# Mutational analysis of a minibinder against a Bacteroidales 8-oxo-dGTP diphosphatase

The starting design is an 84-residue minibinder that lays two helices and a loop against its target, an 8-oxo-dGTP diphosphatase from Bacteroidales.

Target sequence: MIHYNVVAAVVCHNGKYLCMQKGKTKFEYTSYKWEFPGGKIEPGETPQQALARELMEEMEYPVEVGEELVTVNHEYPDFSITMTAFLCTPKAEADGFKRREHADSKWCSQEELKGLDWAAADVDVVRILL

Starting binder sequence: QVRPDQFVEAVRIFSRYARRLEAQGGEGFDEEGFAAALSEVVPPEDLAEVVRRLIRSFEASPAPRARSRARYALRFLRFLEEQQ

The two are predicted to dock like this:
Amino acid sequence: MIHYNVVAAVVCHNGKYLCMQKGKTKFEYTSYKWEFPGGKIEPGETPQQALARELMEEMEYPVEVGEELVTVNHEYPDFSITMTAFLCTPKAEADGFKRREHADSKWCSQEELKGLDWAAADVDVVRILL
Amino acid sequence: QVRPDQFVEAVRIFSRYARRLEAQGGEGFDEEGFAAALSEVVPPEDLAEVVRRLIRSFEASPAPRARSRARYALRFLRFLEEQQ
Repeated sequence: MIHYNVVAAVVCHNGKYLCMQKGKTKFEYTSYKWEFPGGKIEPGETPQQALARELMEEMEYPVEVGEELVTVNHEYPDFSITMTAFLCTPKAEADGFKRREHADSKWCSQEELKGLDWAAADVDVVRILL
Repeated sequence: QVRPDQFVEAVRIFSRYARRLEAQGGEGFDEEGFAAALSEVVPPEDLAEVVRRLIRSFEASPAPRARSRARYALRFLRFLEEQQ
């Protein structure tokens, strides 16, 4: 089974968390699910470098990558991941991101997090925020 | 109720204190200093809940360092309970 090391950004601004809805993916169990944005760590990158790069590529969104919140392991039917979630803050306009690959976005209060259809791995991160 | 901005700041403060301890060889977490710093951003009635969230995050994480940090946080929770 293929394993990926991934990073995710928990961006907090004005008491809310930035949540992004995936577009269609290769697998139905991740298609259109909600996530904290991020991606795979590439060879030669620190996790922080990978996270900053992914947010720029996917969203043109500069963030300050702060402290690690949690690291979780998750096994999907076709691959597994180790996901490291970092607390982040916007470096520029909080709403100034583009949705190059995401279907939707929402700034969620703590309570509103409960209402989204989260990707399975992201559920464990959400639980820390509740 | 703990607000997201309060929780984010609490994680930053805890991480600073944990890194100091780890740099010193992992003994003698500064519970009084951490409590003072944390109290600047989290109301007294919410301190225990913030710490329980930290424990949950470290217990979810597979790394040995997370296990150590869970122990620091658990000892701090006991410290808070002794202040009641």

On binder helix 1, P4, F7, V8 and V11 cover a largely hydrophobic surface that includes target C12, Y17, L69 and L87, while R19 forms a salt bridge with target E67. Helix 3 hydrogen-bonds to the target's C-terminal backbone, and the following loop meets the strand bearing target T71.

All structures here are computer models, and all binding effects are predicted from them rather than measured. Each mutant is compared with the parent sequence, the best design at that point.

## R19->N and S61->L

Should the binder carry R19->N and S61->L, its predicted affinity will fall sharply. The mutant cannot be placed reliably on the target. The parent's R19 pairs with target E67 and its S61 bonds to the backbone of target T71, so either loss could contribute.

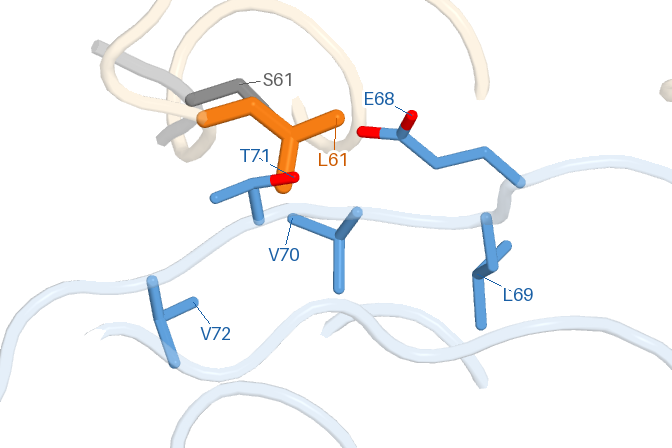
S61->L, overlaid on the parent's pose near target residues E68 to V72, with the old side chain gray, the new one orange and target residues blue. The close-ups each come from a single predicted structure, whose polar contacts are dashed; the text follows the consensus of the predictions, so the two can differ.

## P62->V

The computed verdict on P62->V is improved binding. Both residues rest against target T71, but valine adds a backbone-to-backbone hydrogen bond with it. Proline lacks an amide hydrogen and constrains the chain, so replacing it plausibly helps the loop pair with the target strand. The mutation is carried forward.

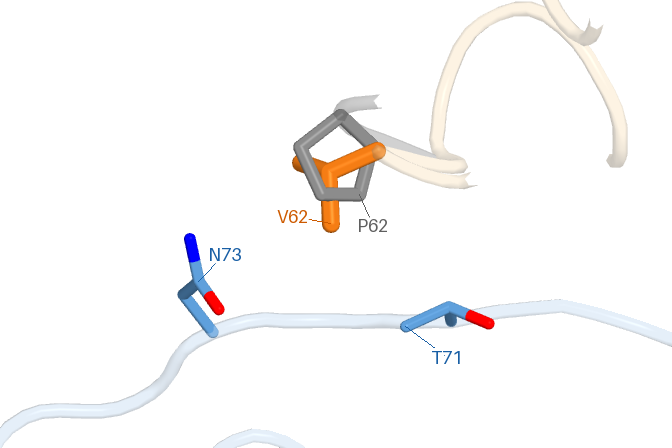
P62->V beside target T71 and N73.

## A60->T

The predicted effect of A60->T on binding is positive. Alanine at this helix 3 position only grazes the target, whereas threonine settles against target V70, D124 and I128. Its methyl and hydroxyl groups probably suit this underfilled, partly polar site. T60 joins the parent sequence.

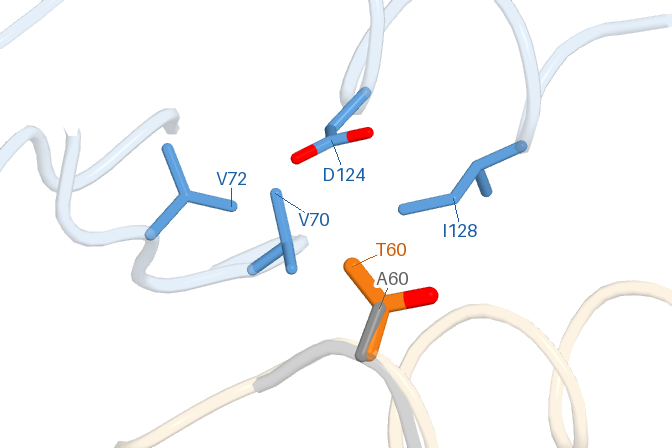
A60->T among target V70, V72, D124 and I128.

## R19->K

With R19->K, affinity is expected to hold steady. Lysine keeps the charge but scarcely reaches target E67, which gains a hydrogen bond from binder S15. That bond may offset the lost salt bridge. The parent keeps arginine.

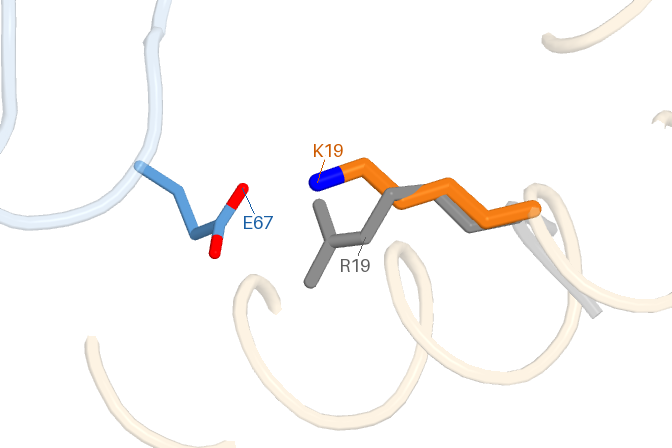
R19->K near target E67.

## A63->S

For A63->S, the modelled verdict is steady binding. Serine hydrogen-bonds to target E68 and T71, which the loop's alanine hardly meets. The new bonds may only repay the cost of displacing water, and the mutation is not retained.

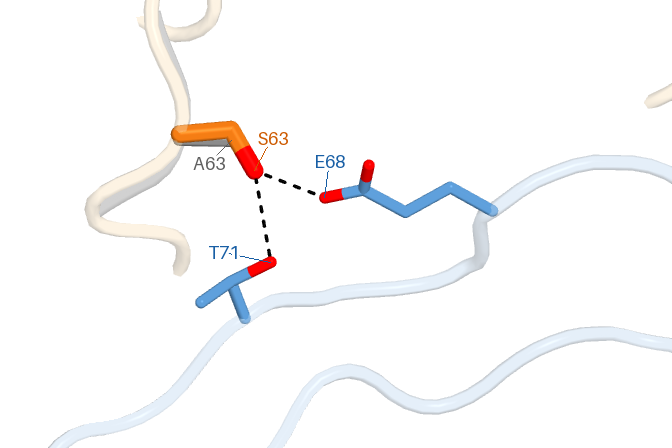
A63->S beside target E68 and T71.

## D5->E and L54->I

Together, D5->E and L54->I have a positive effect on predicted binding. In helix 1, aspartate makes no lasting target contact, but the longer glutamate lies against target H13 and N14 and bonds to the backbone of N14 and G15. Binder position 54, in helix 3, has no consistent target contact with either side chain. The added reach is an attractive explanation, although neither mutation is tested alone. Both enter the parent sequence.

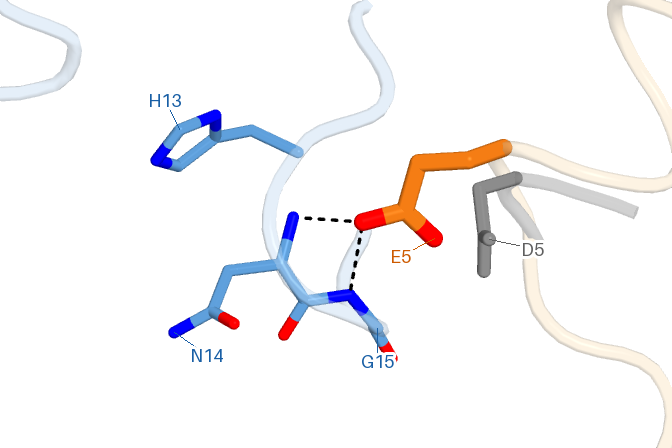
D5->E beside target H13, N14 and G15.

## S57->A

Should the binder carry S57->A, its computed affinity will stay about level. This helix 3 residue exchanges a hydrogen bond to the backbone of target L69 for nonpolar contact with the same residue, and still meets target I128. Either small side chain seems acceptable, and serine stays.

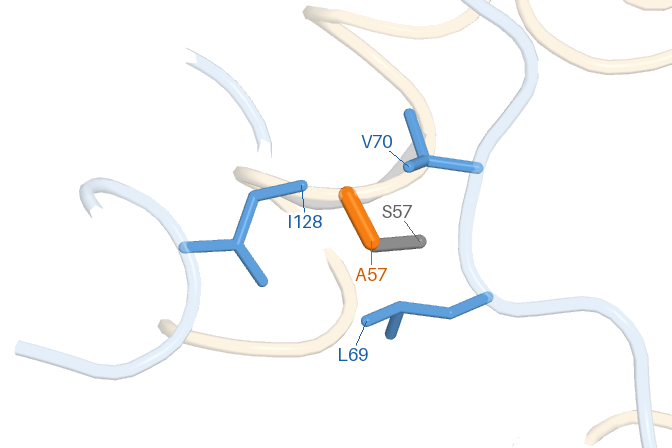
S57->A among target L69, V70 and I128.

## P4->V and F7->V

The verdict on P4->V with F7->V is weaker predicted binding. Binder V4 keeps proline's contacts except that with target K16, while V7 loses the phenyl ring's hold on target L69, L87 and L129. Binder R53 also loses its bond to target Y17. A gap over the leucines could explain the decline, but so could removing proline. Neither mutation is kept.

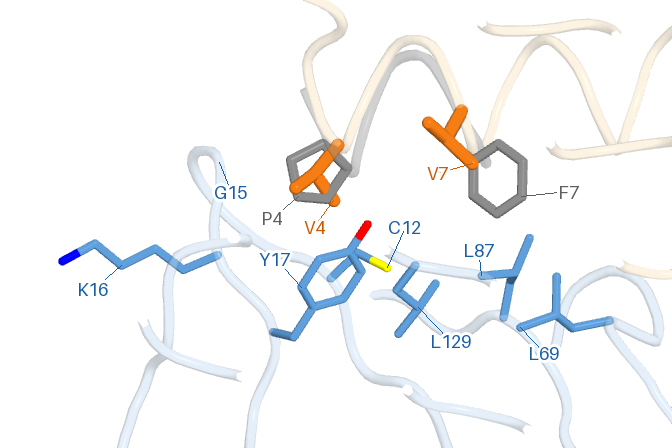
P4->V and F7->V with target C12, G15, K16, Y17, L69, L87 and L129.

## E5->N and R12->I

The modelled effect of E5->N with R12->I is negative. The shorter, uncharged asparagine bonds to the backbone of target G15 but gives up H13 and N14. Further along helix 1, isoleucine leans on target E67, which arginine only skims. The result fits a need for reach at position 5, without isolating it. The parent is unchanged.

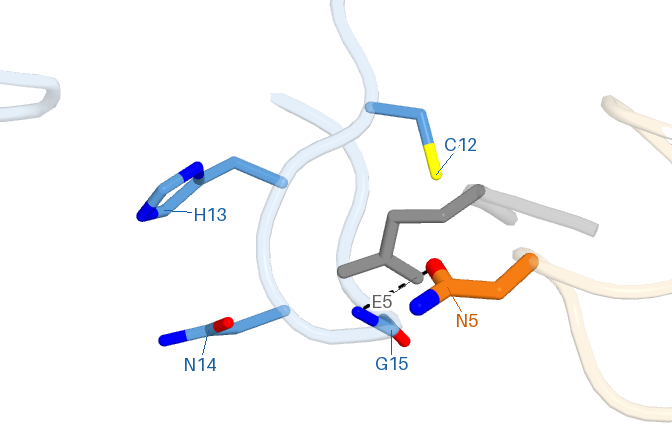
E5->N beside target C12, H13, N14 and G15.

## R3->Y

If the binder carries R3->Y, its predicted affinity will change little. From the loop before helix 1, arginine brushes target N14 and G15, and tyrosine only G15. The position appears peripheral, and arginine remains.

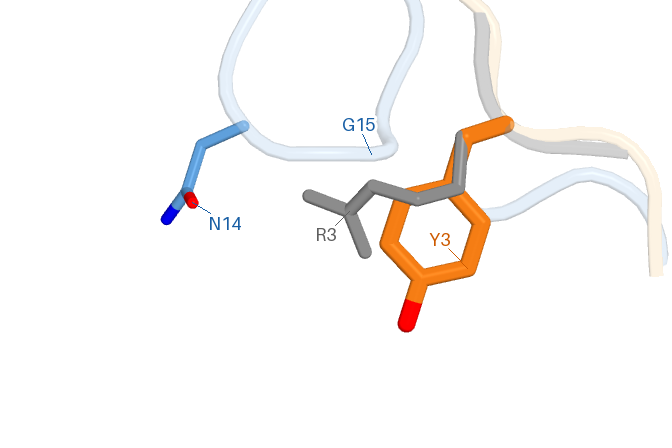
R3->Y near target N14 and G15.

## V11->K

For V11->K, the computed verdict is much worse binding. Valine sits against target E67 and L87, whereas lysine leaves both and makes only glancing contact with target L69 and V70. Binder S57 also loses its bond to the backbone of target L69. A long, charged side chain probably cannot fit this partly hydrophobic site, despite the nearby glutamate. The mutant is discarded.

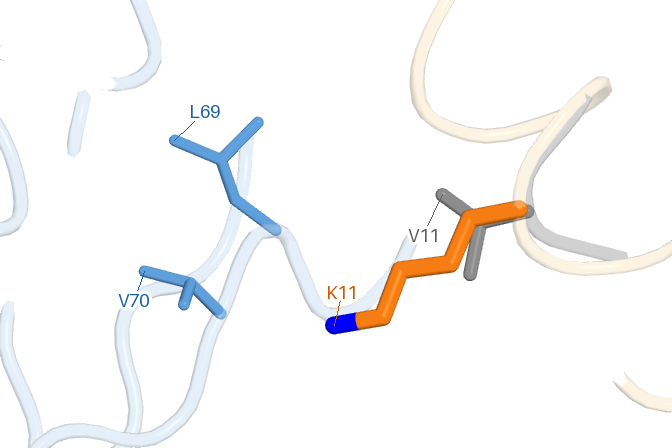
V11->K near target L69 and V70, with the parent overlaid on the mutant's pose.

## V8->F and A63->Q

The predicted effect of V8->F with A63->Q is neutral. Phenylalanine extends valine's contacts with target C12 and L87 to target V10 and Y17, and glutamine hydrogen-bonds to target E68. However, binder P4, E5 and F7 lose some contacts, so gains and losses may cancel. The parent sequence stands.

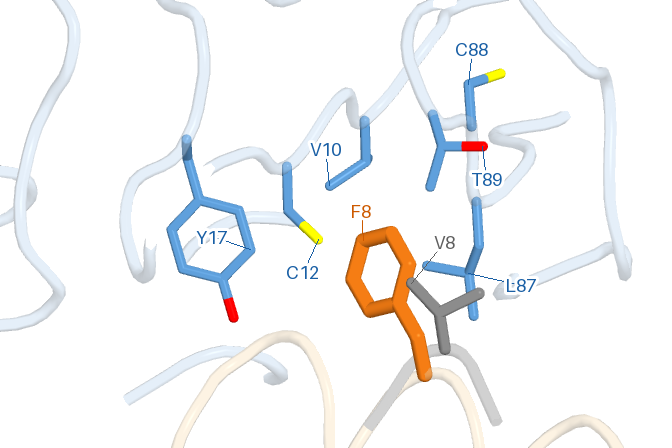
V8->F among target V10, C12, Y17, L87, C88 and T89.

## F7->Y and S61->E

With F7->Y and S61->E, affinity is expected to fall steeply, and no dependable bound arrangement emerges. Tyrosine would bring a hydroxyl toward the target's leucines, while glutamate would put bulk and charge where serine bonds to the backbone of target T71. Either could be responsible, and both are dropped.

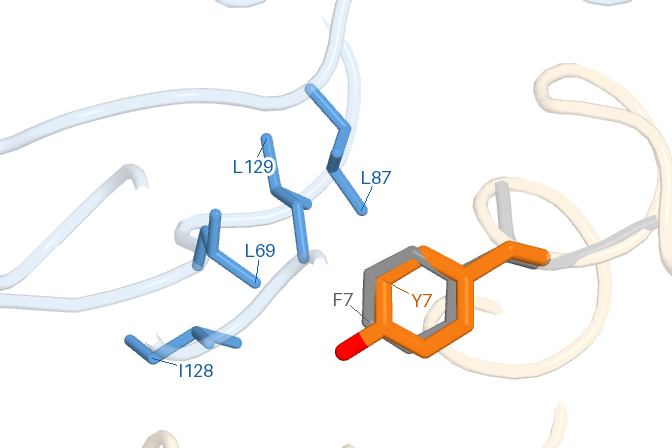
F7->Y, overlaid on the parent's pose near target L69, L87, I128 and L129.

## P4->I and A63->Q

The modelled verdict on P4->I with A63->Q is worsened binding. Isoleucine meets the same target residues as proline, and glutamine again bonds to target E68. Yet binder F7 loses target L129, and binder R53 loses its bonds to target Y17 and the L129 backbone. Proline may help position the start of helix 1, though its role is not isolated. Neither mutation is adopted.

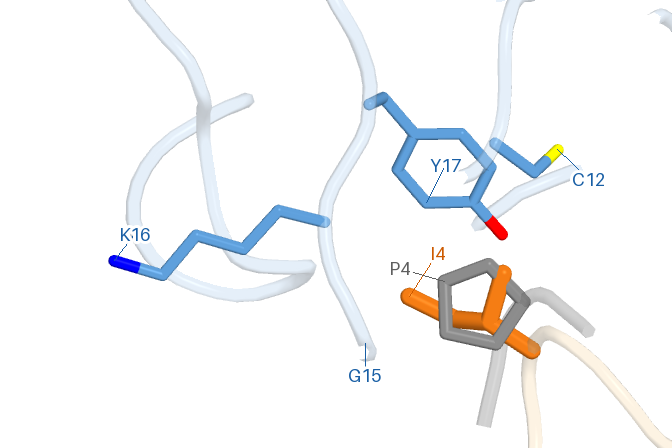
P4->I beside target C12, G15, K16 and Y17.

## F7->H and S15->T

F7->H with S15->T has a neutral effect on computed binding. Histidine only brushes the target leucines that phenylalanine covers, while threonine, like serine, rests on target E67. The contacts do not explain why this loosening is tolerated. The parent is retained.

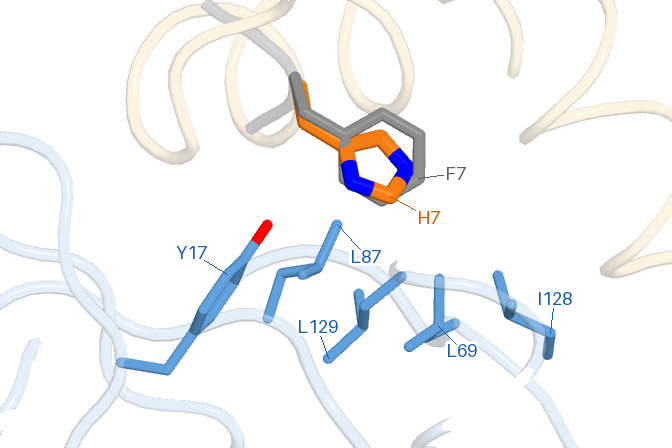
F7->H among target Y17, L69, L87, I128 and L129.

## R53->Y

Should the binder carry R53->Y, its predicted affinity will hold steady. Tyrosine keeps the hydrogen bond from helix 3 to target Q110 but loses those to target Y17 and the L129 backbone. Broader contact with target I128, L129 and L130 may compensate. Arginine stays.

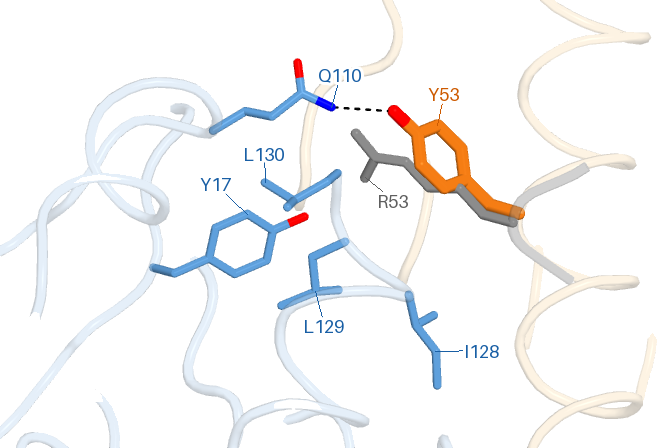
R53->Y with target Y17, Q110, I128, L129 and L130.

## The resulting design and the target's preferences

The best design carries D5->E, L54->I, A60->T and P62->V. Its interface is confidently modelled, and it is predicted to bind far better than the starting design.

Final binder sequence: QVRPEQFVEAVRIFSRYARRLEAQGGEGFDEEGFAAALSEVVPPEDLAEVVRRIIRSFETSVAPRARSRARYALRFLRFLEEQQ

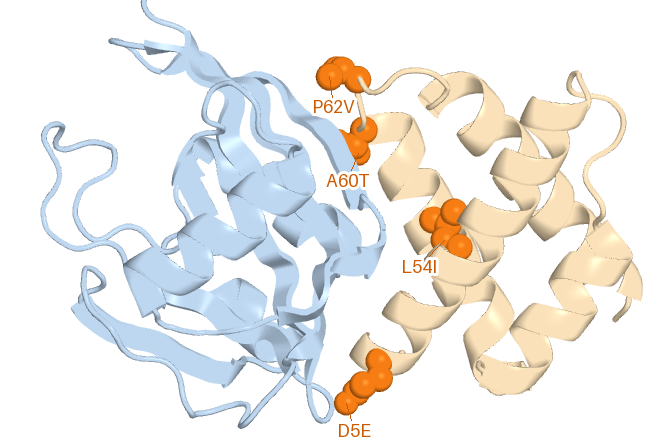
The final complex, with the target pale blue, the binder pale orange and side chains that differ from the start as orange spheres.

On binder helix 1, the predictions favor a nonpolar face of P4, F7, V8 and V11 over the target surface around C12, L69 and L87, probably aided by a glutamate at position 5 that reaches the target's N14 and G15. On helix 3, they favor threonine at 60 and accept serine or alanine at 57 and arginine or tyrosine at 53, while the unvaried R56 holds the target's C-terminal backbone. In the binder loop, they prefer valine to proline at 62, where the backbone can pair with target T71.

The clearest change to avoid is lysine at binder position 11. Replacing P4, enlarging S61, or placing valine or tyrosine at 7 also looks unfavorable, though only double mutants support this. Extra hydrogen bonds from position 63 bring no predicted gain.